# Substitutions in a minibinder against aspartate kinase

Target sequence: MEIKGNRNVARVTVHGVPDKPGEAGRLFDTLGEHNVNVELISPSPGEGRTMDISFAVTADDLENVVNIIKKLYSHKISFDKEVAMLSLYSDGLGKSPGVAGKVFSTLGDNDINIELISASINSISALIKEKYLEKSIEILKQTLD

Starting binder sequence: GVKYKMKPTIVLDDLSSFKGKGDPDEALEKAKEQIAFQSRHYEDYLRVEYPELSEEEIEEYMKEFREQAEIELGIVKSAAEDIKEKRRKRQ

Co-folded model of the target and the binder:
């Protein structure tokens, strides 16, 4: 298993987006038209008939993203520059839920919050606070090896 | 093709269940609700922004999303089971 960290990321959340068909997609298409790559896109229910949309961008793109969103959507936007992407790679990792589940329970036992998570057959990507990145890698190497 | 292929993404910001204090079964149920919410919005995106897609093409995108969602839910379920086992051993 390979374990990698990336500090060149930021989390963005757009608040109060109307919860109606196509609205989230317009946001993604707008960012794509400005050549912004987004990861870990997560629409979640908000207050009333609204939603919040969280995602990760390269930290270098953050100011551009904030400016695009403020110009086009008049919605509240929040961001966090003090995050890191923790990535785990192993063949069939997603089909070995016991090993992958131990990743999350082990970090939780050490009071390290995973903010966003996505997985595929061979990888897990998790967003965590940057200050925990080195500790997380050390813990996981000791626990999963 | 479709500009954004949405991958299911679970938000764990307030799920203290993995920190050893909350209810891990609640974490799994919240993850299922988030996936259902995202699935609805992904299908809406495909239909609204790509009206030329056939029903078969939409189903291909949604099947890929659901397969990844099953992987993620299996991971959350396994973490919940691990936490419950650790708590039982402490009693």
């Amino acid at each position: 298993m390979e374990i990698k960290g990336n500090r060149n990321v930021a989390r963005v959340t757009v608040h109060g987006v109307p919860d109606k068909p196509g609205e989230a997609g317009r946001l993604f298409d707008t960012l794509g038209e400005h050549n912004v790559n987004v990861e870990l896109i997560s629409p979640s229910p908000g207050e009333g008939r609204t939603m919040d949309i969280s995602f990760a961008v390269t930290a270098d793109d953050l100011e551009n993203v904030v400016n695009i969103i403020k110009k086009l959507y008049s919605h509240k936007i929040s961001f966090d520059k003090e995050v890191a992407m923790l990535s785990l790679y192993s063949d069939g990792l997603g089909k070995s839920p016991g090993v992958a589940g131990k990743v999350f329970s082990t970090l939780g036992d050490n009071d390290i919050n995973i903010e966003l998570i996505s997985a595929s057959i061979n990888s897990i990507s998790a967003l965590i606070k940057e200050k925990y990145l080195e500790k997380s890698i050390e813990i996981l190497k000791q626990t999963l090896d | 093709g479709v500009k954004y292929k949405m991958k299911p993404t679970i938000v764990l910001d307030d799920l203290s269940s993995f920190k050893g204090k909350g209810d891990p079964d609640e974490a799994l149920e919240k993850a299922k609700e988030q996936i259902a919410f995202q699935s609805r919005h992904y299908e809406d995106y495909l239909r609204v922004e790509y009206p030329e897609l056939s029903e078969e093409e939409i189903e291909e995108y949604m099947k890929e999303f659901r397969e990844q969602a099953e992987i993620e839910l299996g991971i959350v379920k396994s973490a919940a089971e691990d936490i419950k086992e650790k708590r039982r051993k402490r009693q």

The target was an aspartate kinase, possibly a single domain of it, from bacteria of the candidate phyla. Nothing was tested at the bench: all structures and effects on binding were computed.

The site ran across the target strands bearing S42–P45 and E115–S120, with a helix on either side. The 91-residue binder paired its short strand, I10–L12, with the backbone of target E115 and I117. Its first helix covered target D19, P43 and M51 and reached the helix bearing D29. Its second helix lay along the target surface from P97 through F104 to D109.

Each trial modified the working design, meaning the best binder so far, and was compared with it. All substitutions were in the binder.

## Trial 1: F18H/D82T

With F18H/D82T in place, the binder was predicted to bind about as well as the starting design, which was kept. In the second helix, T82 still rested against target S105 but lacked the aspartate's hydrogen bond. Loop residue F18 had no steady partner, and histidine only grazed target G108. New hydrogen bonds from binder S16 to the target backbone may have offset the loss.

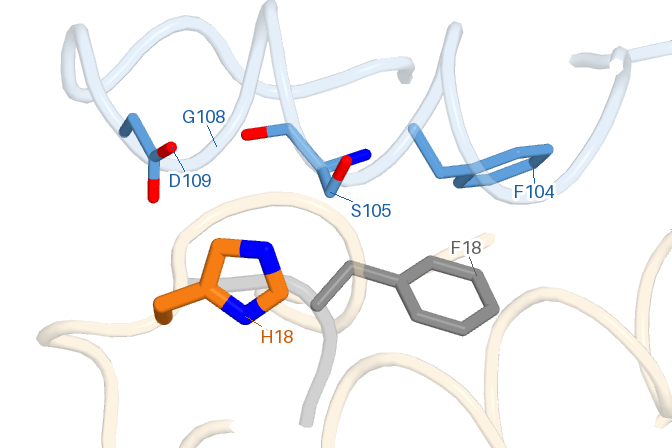
F18H near target F104, S105, G108 and D109, with the old binder overlaid on the new pose, the old side chain gray, the new one orange and target residues blue. Only one of the repeated predictions is pictured each time, with dashes for its possible hydrogen bonds; a bond that most other predictions lack is treated as absent in the text.

## Trial 2: H41K/G74W

The computed effect of H41K/G74W on binding was neutral, and the pair was set aside. In the first helix, K41 replaced histidine's hydrogen bond to target D19 with a salt bridge and shifted from target M51 to P43. In the second, W74 covered target K95 and P97, where glycine had offered little. Binder Y4 meanwhile lost contact with target D29 and G32, possibly cancelling any benefit.

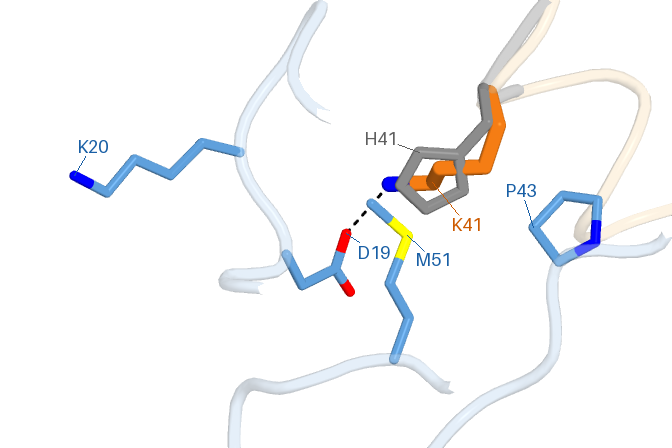
H41K beside target D19, K20, P43 and M51.

## Trial 3: E72F/G74A

Carrying E72F/G74A, the modelled complex appeared more stable, and this became the working design. In the second helix, F72 gave up glutamate's hydrogen bonds to target S118 and A119 but extended its ring to F104 and I117. A74 settled against target P97, which glycine had scarcely reached. Added nonpolar contact or alanine's greater helix propensity could explain the gain, but the substitutions were not tested separately.

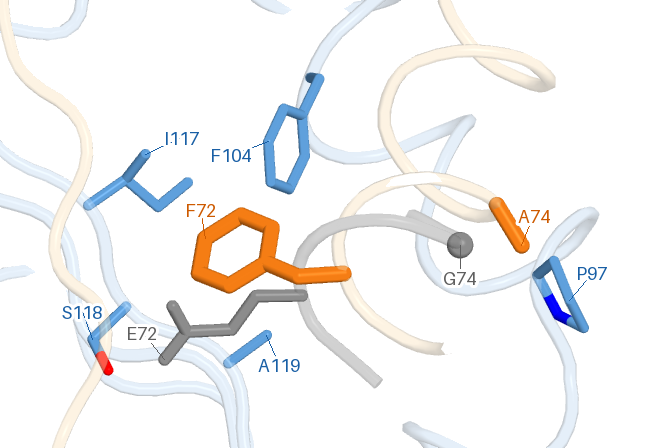
E72F/G74A with target P97, F104, I117, S118 and A119.

## Trial 4: V11T/D14E/K19S/H41E

The predicted binding outcome for V11T/D14E/K19S/H41E was a gain, and all four were carried forward. On the binder strand, T11 kept valine's contact with target L116, left L40 and I41, and hydrogen-bonded to S42. Threonine's branched shape and hydroxyl plausibly suited this partly polar surface.

The other changes did not explain the gain. Binder E14 lost backbone pairing with target E115, S19 retained target D111 but not I112 or N113, and E41 brought a negative charge near target D19.

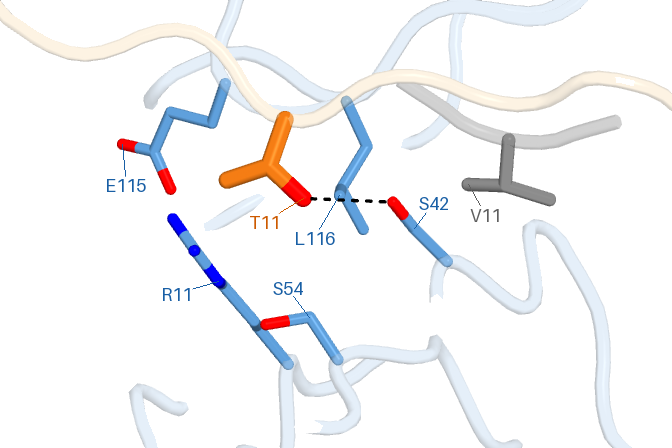
V11T among target R11, S42, S54, E115 and L116, with the old binder overlaid on the new pose.

## Trial 5: E41F/V48I/A79H/I83T

Incorporating E41F/V48I/A79H/I83T was predicted to reduce affinity, so the set was dropped. F41 removed the like-charge pairing and nestled among target A24, P43, M51 and I53, while I48 stayed on target P21. In the second helix, however, H79 lost alanine's contact with target G101, and T83 let go of target S105 and D109. A poorer fit between these helices may have outweighed the new aromatic contacts.

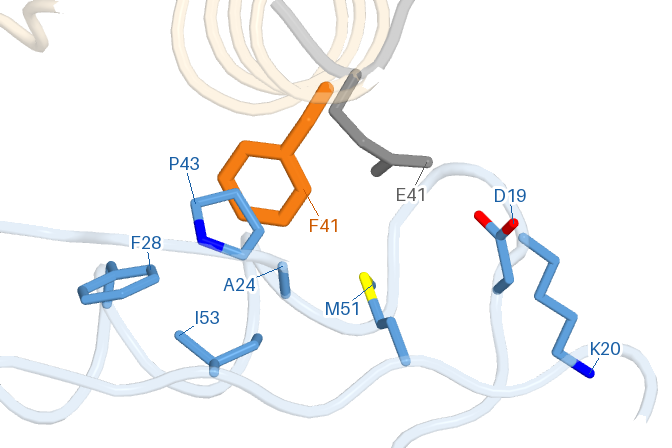
E41F with target D19, A24, P43, M51 and I53.

## Trial 6: E33L/D82S

With E33L/D82S, the binder was expected to bind much as before, and the working design stood. Binder E33 had only skimmed target P45, and leucine found no lasting partner. S82 lost the hydrogen bond to target S105 and nearly all contact with it. Together with trial 1, this suggested that the bond was dispensable.

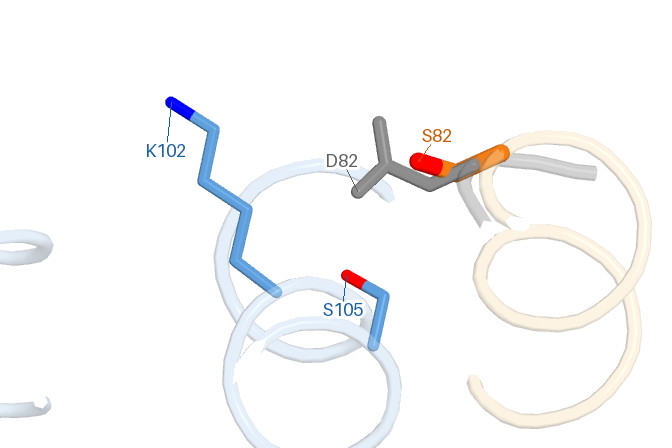
D82S opposite target K102 and S105.

## Trial 7: E41Q/F72E

The modelled effect of E41Q/F72E on binding was favorable, and both entered the working design. Q41 stayed against target M51 and replaced the like-charge approach to D19 with a hydrogen bond, as a neutral amide can. The restored E72 again hydrogen-bonded to target S118 and the A119 backbone, and binder Q38 gained a bond to target S42.

Position 72 had now changed in both directions within improved designs, each time alongside another substitution, so neither glutamate nor phenylalanine was shown to be superior.

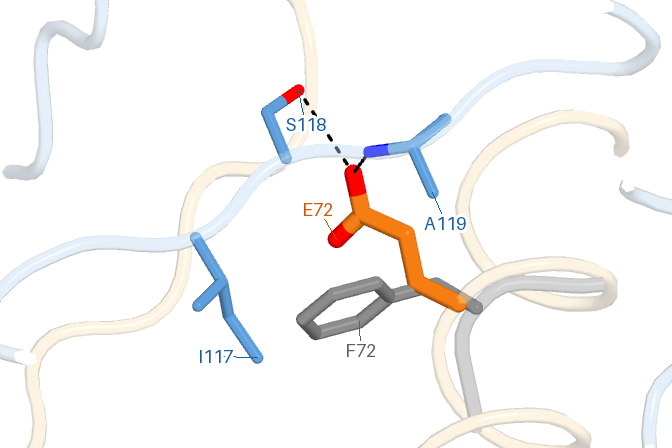
F72E beside target I117, S118 and A119.

## Trial 8: L12I/E49A

Against the working design, L12I/E49A gave a predicted loss in binding and was not kept. I12 preserved backbone pairing with target E115 but lost leucine's contact with I117, perhaps because isoleucine branches closer to the backbone. A49 removed a negative charge near target D29, but any relief was insufficient to rescue the pair.

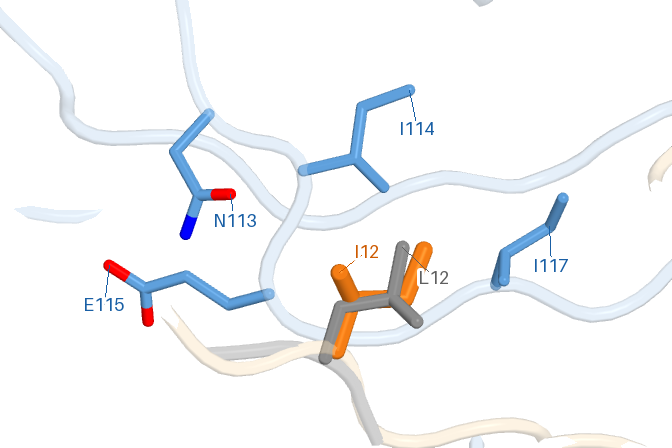
L12I with target N113, I114, E115 and I117.

## Trial 9: L12T/F37L

Introducing L12T/F37L lowered the predicted affinity, and the pair was discarded. T12 hydrogen-bonded to the backbone of target I114 but no longer leaned on I117. In the first helix, L37 held target P43–P45 and M51 without reaching D19 as phenylalanine had, and binder V48 left target P21 and G22. Reduced nonpolar coverage at either substituted position was a plausible cause.

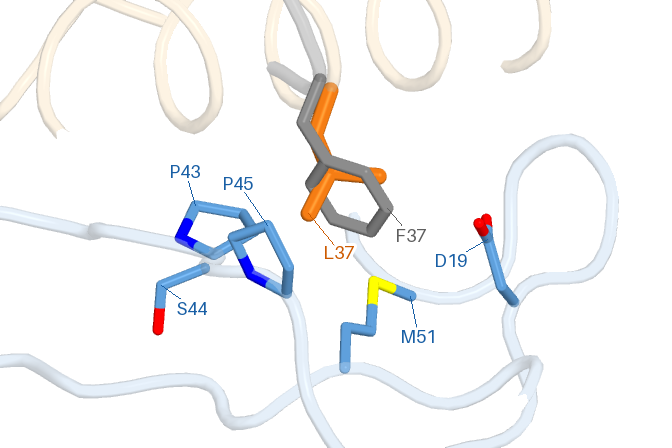
F37L over target D19, P43, S44, P45 and M51.

## Trial 10: D13I/I75L

With D13I/I75L in place, the binder was predicted to bind far worse, and neither was retained. Loop position 13 remained at the margin of the interface, now with a hydrophobic side chain and little to bury it against. L75 kept target A100 and F104 but exchanged P97 for I124. Binder F18–G20 also lost contacts with target F104 and D111, so loosening of that loop may have contributed.

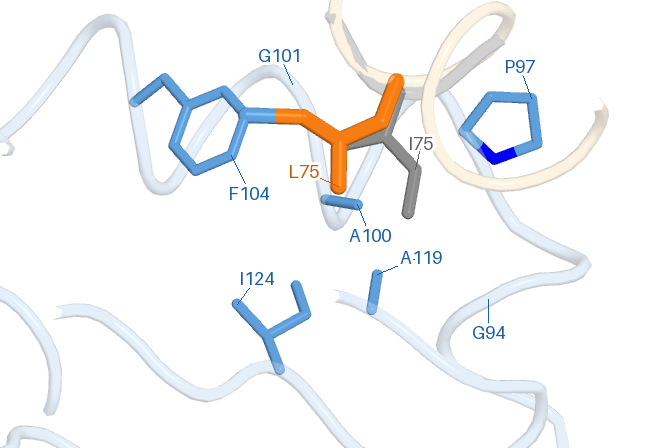
I75L among target P97, A100, F104 and I124.

## Trial 11: S17M/F37W/Y45Q/I75M

The computed effect of S17M/F37W/Y45Q/I75M on binding was strongly detrimental, leaving the working design unchanged. In the first helix, W37 lost target D19, as did the salt bridge from binder R40, and Q45 lacked tyrosine's hydrogen bond to target D29. M75 reached target A119 and I124 but left P97, while M17 made no stable contact. The damage could have come from either helix.

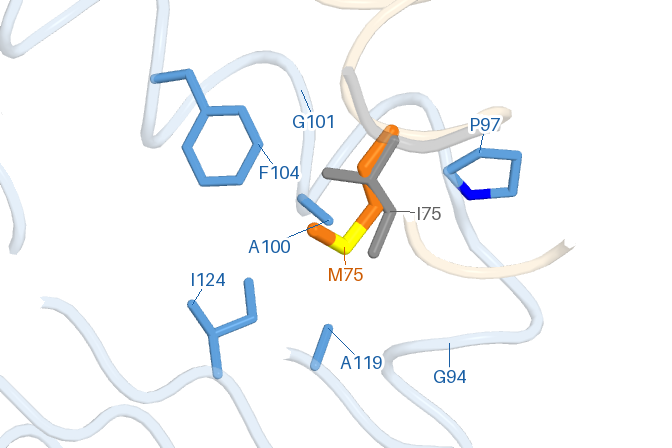
I75M with target P97, A100, F104, A119 and I124.

## Trial 12: A79Q/K86Y

Carrying A79Q/K86Y, the modelled complex appeared less stable, and the pair was dropped. Q79 hydrogen-bonded to the backbone of target F104 but, like histidine earlier, lost G101. Because glycine lets a neighboring helix approach closely, a long side chain may have fitted poorly here. Y86 kept little of lysine's contact with target D109, and binder F18–G20 again lost its hold.

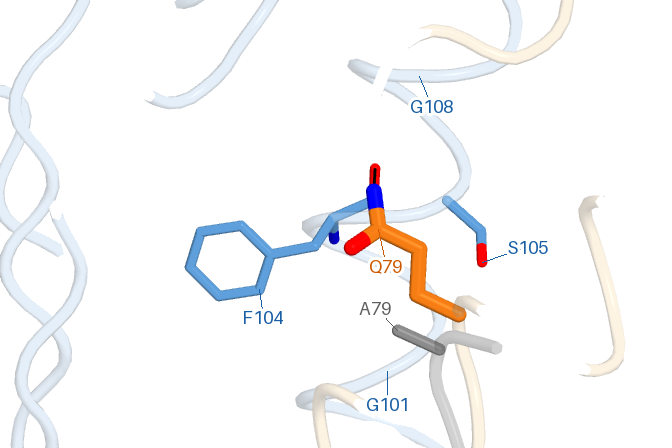
A79Q facing target G101, F104, S105 and G108.

## Trial 13: D13E/Q34S/E72L/I83V

The predicted binding outcome for D13E/Q34S/E72L/I83V was a large loss, and none was carried forward. L72 touched target S118 with neither glutamate's hydrogen bonds nor the broader coverage phenylalanine had provided. The shorter V83 fell away from target S105 and D109. Binder positions 13 and 34 lost only marginal contacts, making the second helix the likelier source of the decline.

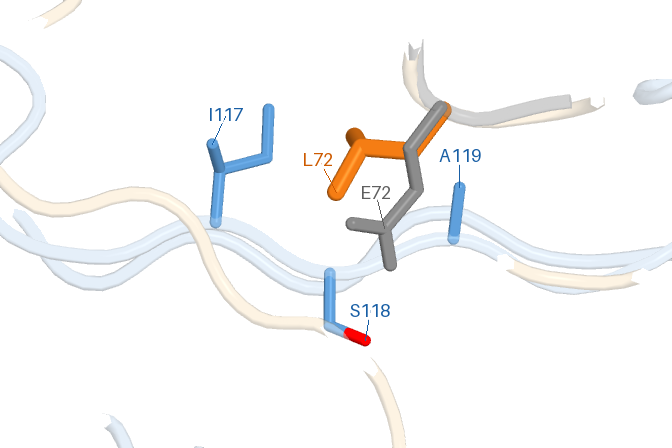
E72L beside target I117, S118 and A119.

## Trial 14: P8F/E49D

Incorporating P8F/E49D was expected to reduce affinity, so the working design stood. F8 lay against target I41 and P43, but the backbone hydrogen bond from position 8 to target S118 disappeared. Proline's rigidity may have helped shape the approach to the binder strand. D49 left the like-charge pairing with target D29 unresolved.

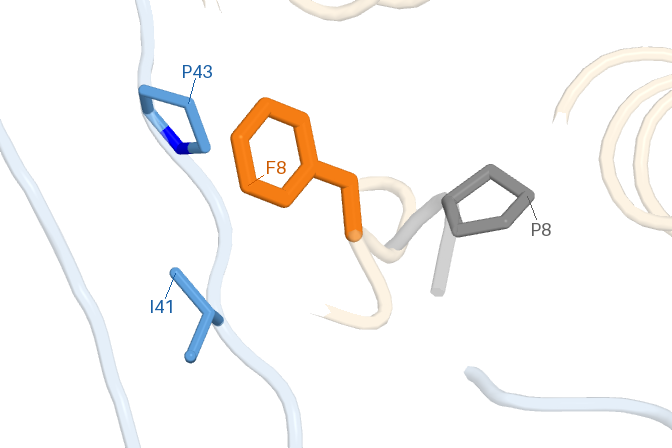
P8F near target I41 and P43.

## Trial 15: K7I/L12A/F37W/E49H

With K7I/L12A/F37W/E49H, predicted binding was far worse, and the set was rejected. A12 no longer reached target I117, and W37 lost target P43 and M51. These losses apparently outweighed the hydrogen bonds that H49 made to target D29 and the G22 backbone in place of an unfavorable charge pairing. Binder position 7 stayed peripheral.

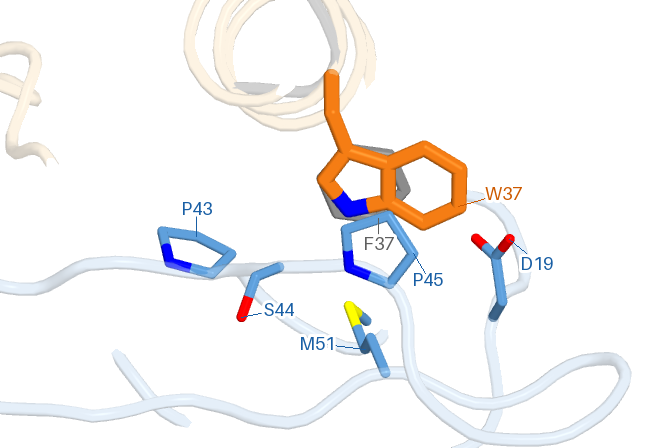
F37W with target D19, P43, S44, P45 and M51.

## Trial 16: K3Y/I75L/S78E/D82E

The modelled effect of K3Y/I75L/S78E/D82E on binding was detrimental, and none was kept. Y3 traded a salt bridge with target E33 for a hydrogen bond to the G32 backbone. L75 again left target P97 for I124. E78 spread over target G98 and G101 but lost serine's bond to the P97 backbone, while E82 preserved the bond to target S105. The altered fit around target P97 or the missing salt bridge could have been responsible.

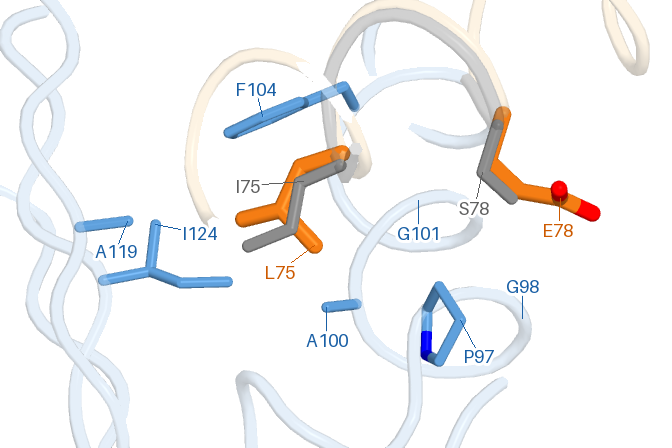
I75L/S78E near target P97, G98, A100, G101, F104 and I124.

## Trial 17: T9K/S19M

Carrying T9K/S19M, the computed complex appeared far less stable, and the pair was discarded. K9 remained against target L40–S42 and reached S118, but lacked threonine's hydrogen bond to the target I41 backbone. M19 lost serine's contacts with target G108 and D111. Their binder neighbors P8 and G20 lost backbone bonds to target S118 and D111, respectively, suggesting disturbance on both sides of the strand.

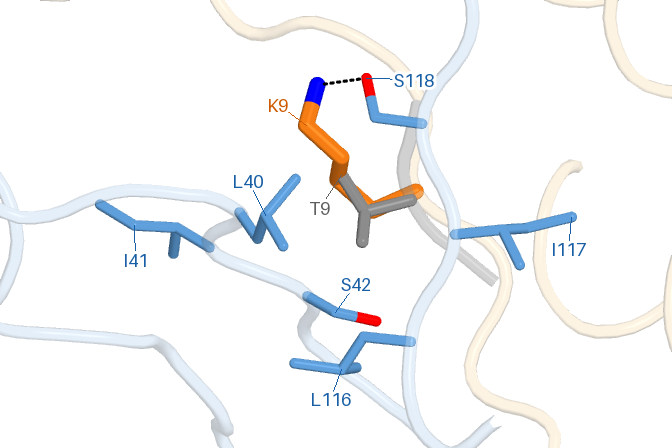
T9K among target L40, I41, S42 and S118.

## Trial 18: K7I/F18A

Relative to the working design, K7I/F18A was a predicted loss in binding and was not adopted. I7, like lysine, only brushed the target. A18 removed the ring that had come to rest on target F104, and binder T11 and L12 lost hydrogen bonds to target S42 and E115. F18 may have steadied this region once engaged, which would fit the neutral result in trial 1, when it had no steady contact to lose.

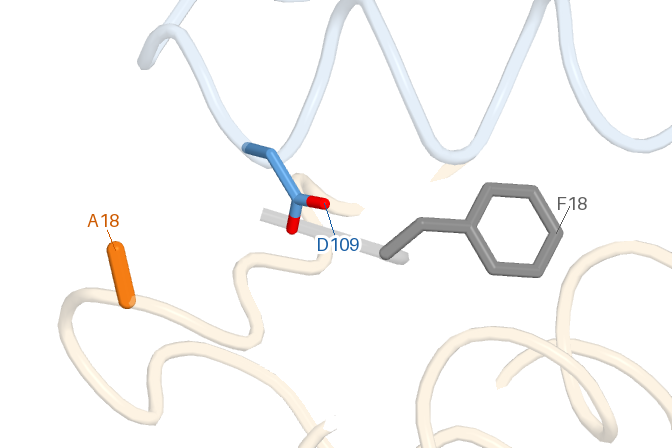
F18A near target D109, with the old binder overlaid on the new pose.

## Trial 19: L12M/S19N/A79G/K86E

Introducing L12M/S19N/A79G/K86E lowered the predicted affinity, and the working design was retained. M12 kept target I117 and added F104 and I114, but N19 largely withdrew from target G108 and D111, as did G79 from target G101 and F104. E86 reversed a charge near target D109, whose salt bridge with binder R90 also vanished. These losses may have masked an acceptable methionine.

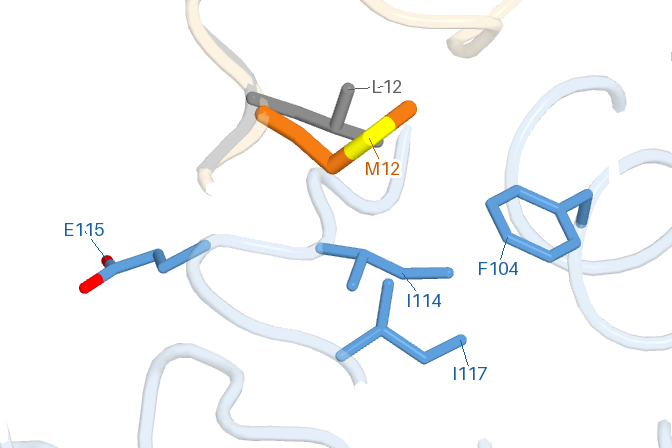
L12M with target F104, I114, E115 and I117.

## The final design

The best design came from trial 7 and was predicted to bind far better than the start, with a confidently modelled interface. It carried V11T/D14E/K19S/H41Q/G74A, position 72 having returned to glutamate.

Final binder sequence: GVKYKMKPTITLDELSSFSGKGDPDEALEKAKEQIAFQSRQYEDYLRVEYPELSEEEIEEYMKEFREQAEIELAIVKSAAEDIKEKRRKRQ

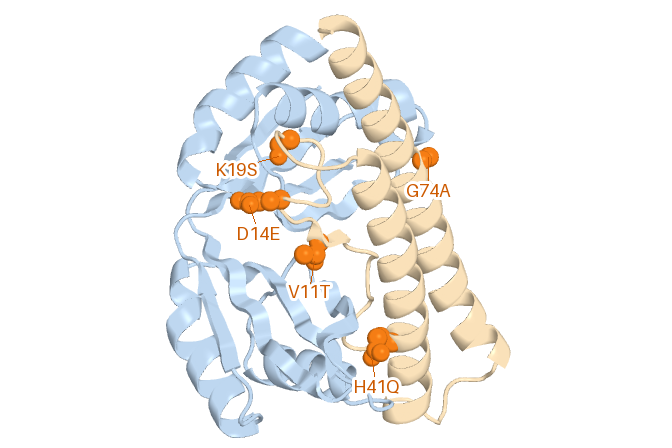
The final complex, with the target pale blue, the binder pale orange and side chains that differ from the start as orange spheres.

## What this target wants from a binder

The predictions favored a binder strand paired with target E115–I117, with T11 bonding to target S42 and L12 reaching target I117. On either side, they favored binder P8 and T9 and a loop holding F18 on target F104 and S19–G20 at target D111. Since substitutions always came in groups, each positional preference remained an inference.

In the binder's first helix, the favored arrangement placed F37 over target P43 and M51, Y45 at target D29, and a neutral hydrogen-bonding Q41 beside target D19. In the second, it placed A74, I75 and S78 around target P97, a small A79 against target G101, and I83 with basic K86 and R90 near target D109. Binder position 72 accommodated hydrogen-bonding glutamate or broadly contacting phenylalanine, and position 82 tolerated small polar residues.

The predictions disfavored designs that shortened or β-branched binder residue 12, put leucine or tryptophan at 37, used leucine at 72, or replaced I75, A79 or I83. New contacts were a poor guide by themselves, as many designs that gained them while giving up existing ones were predicted to bind worse.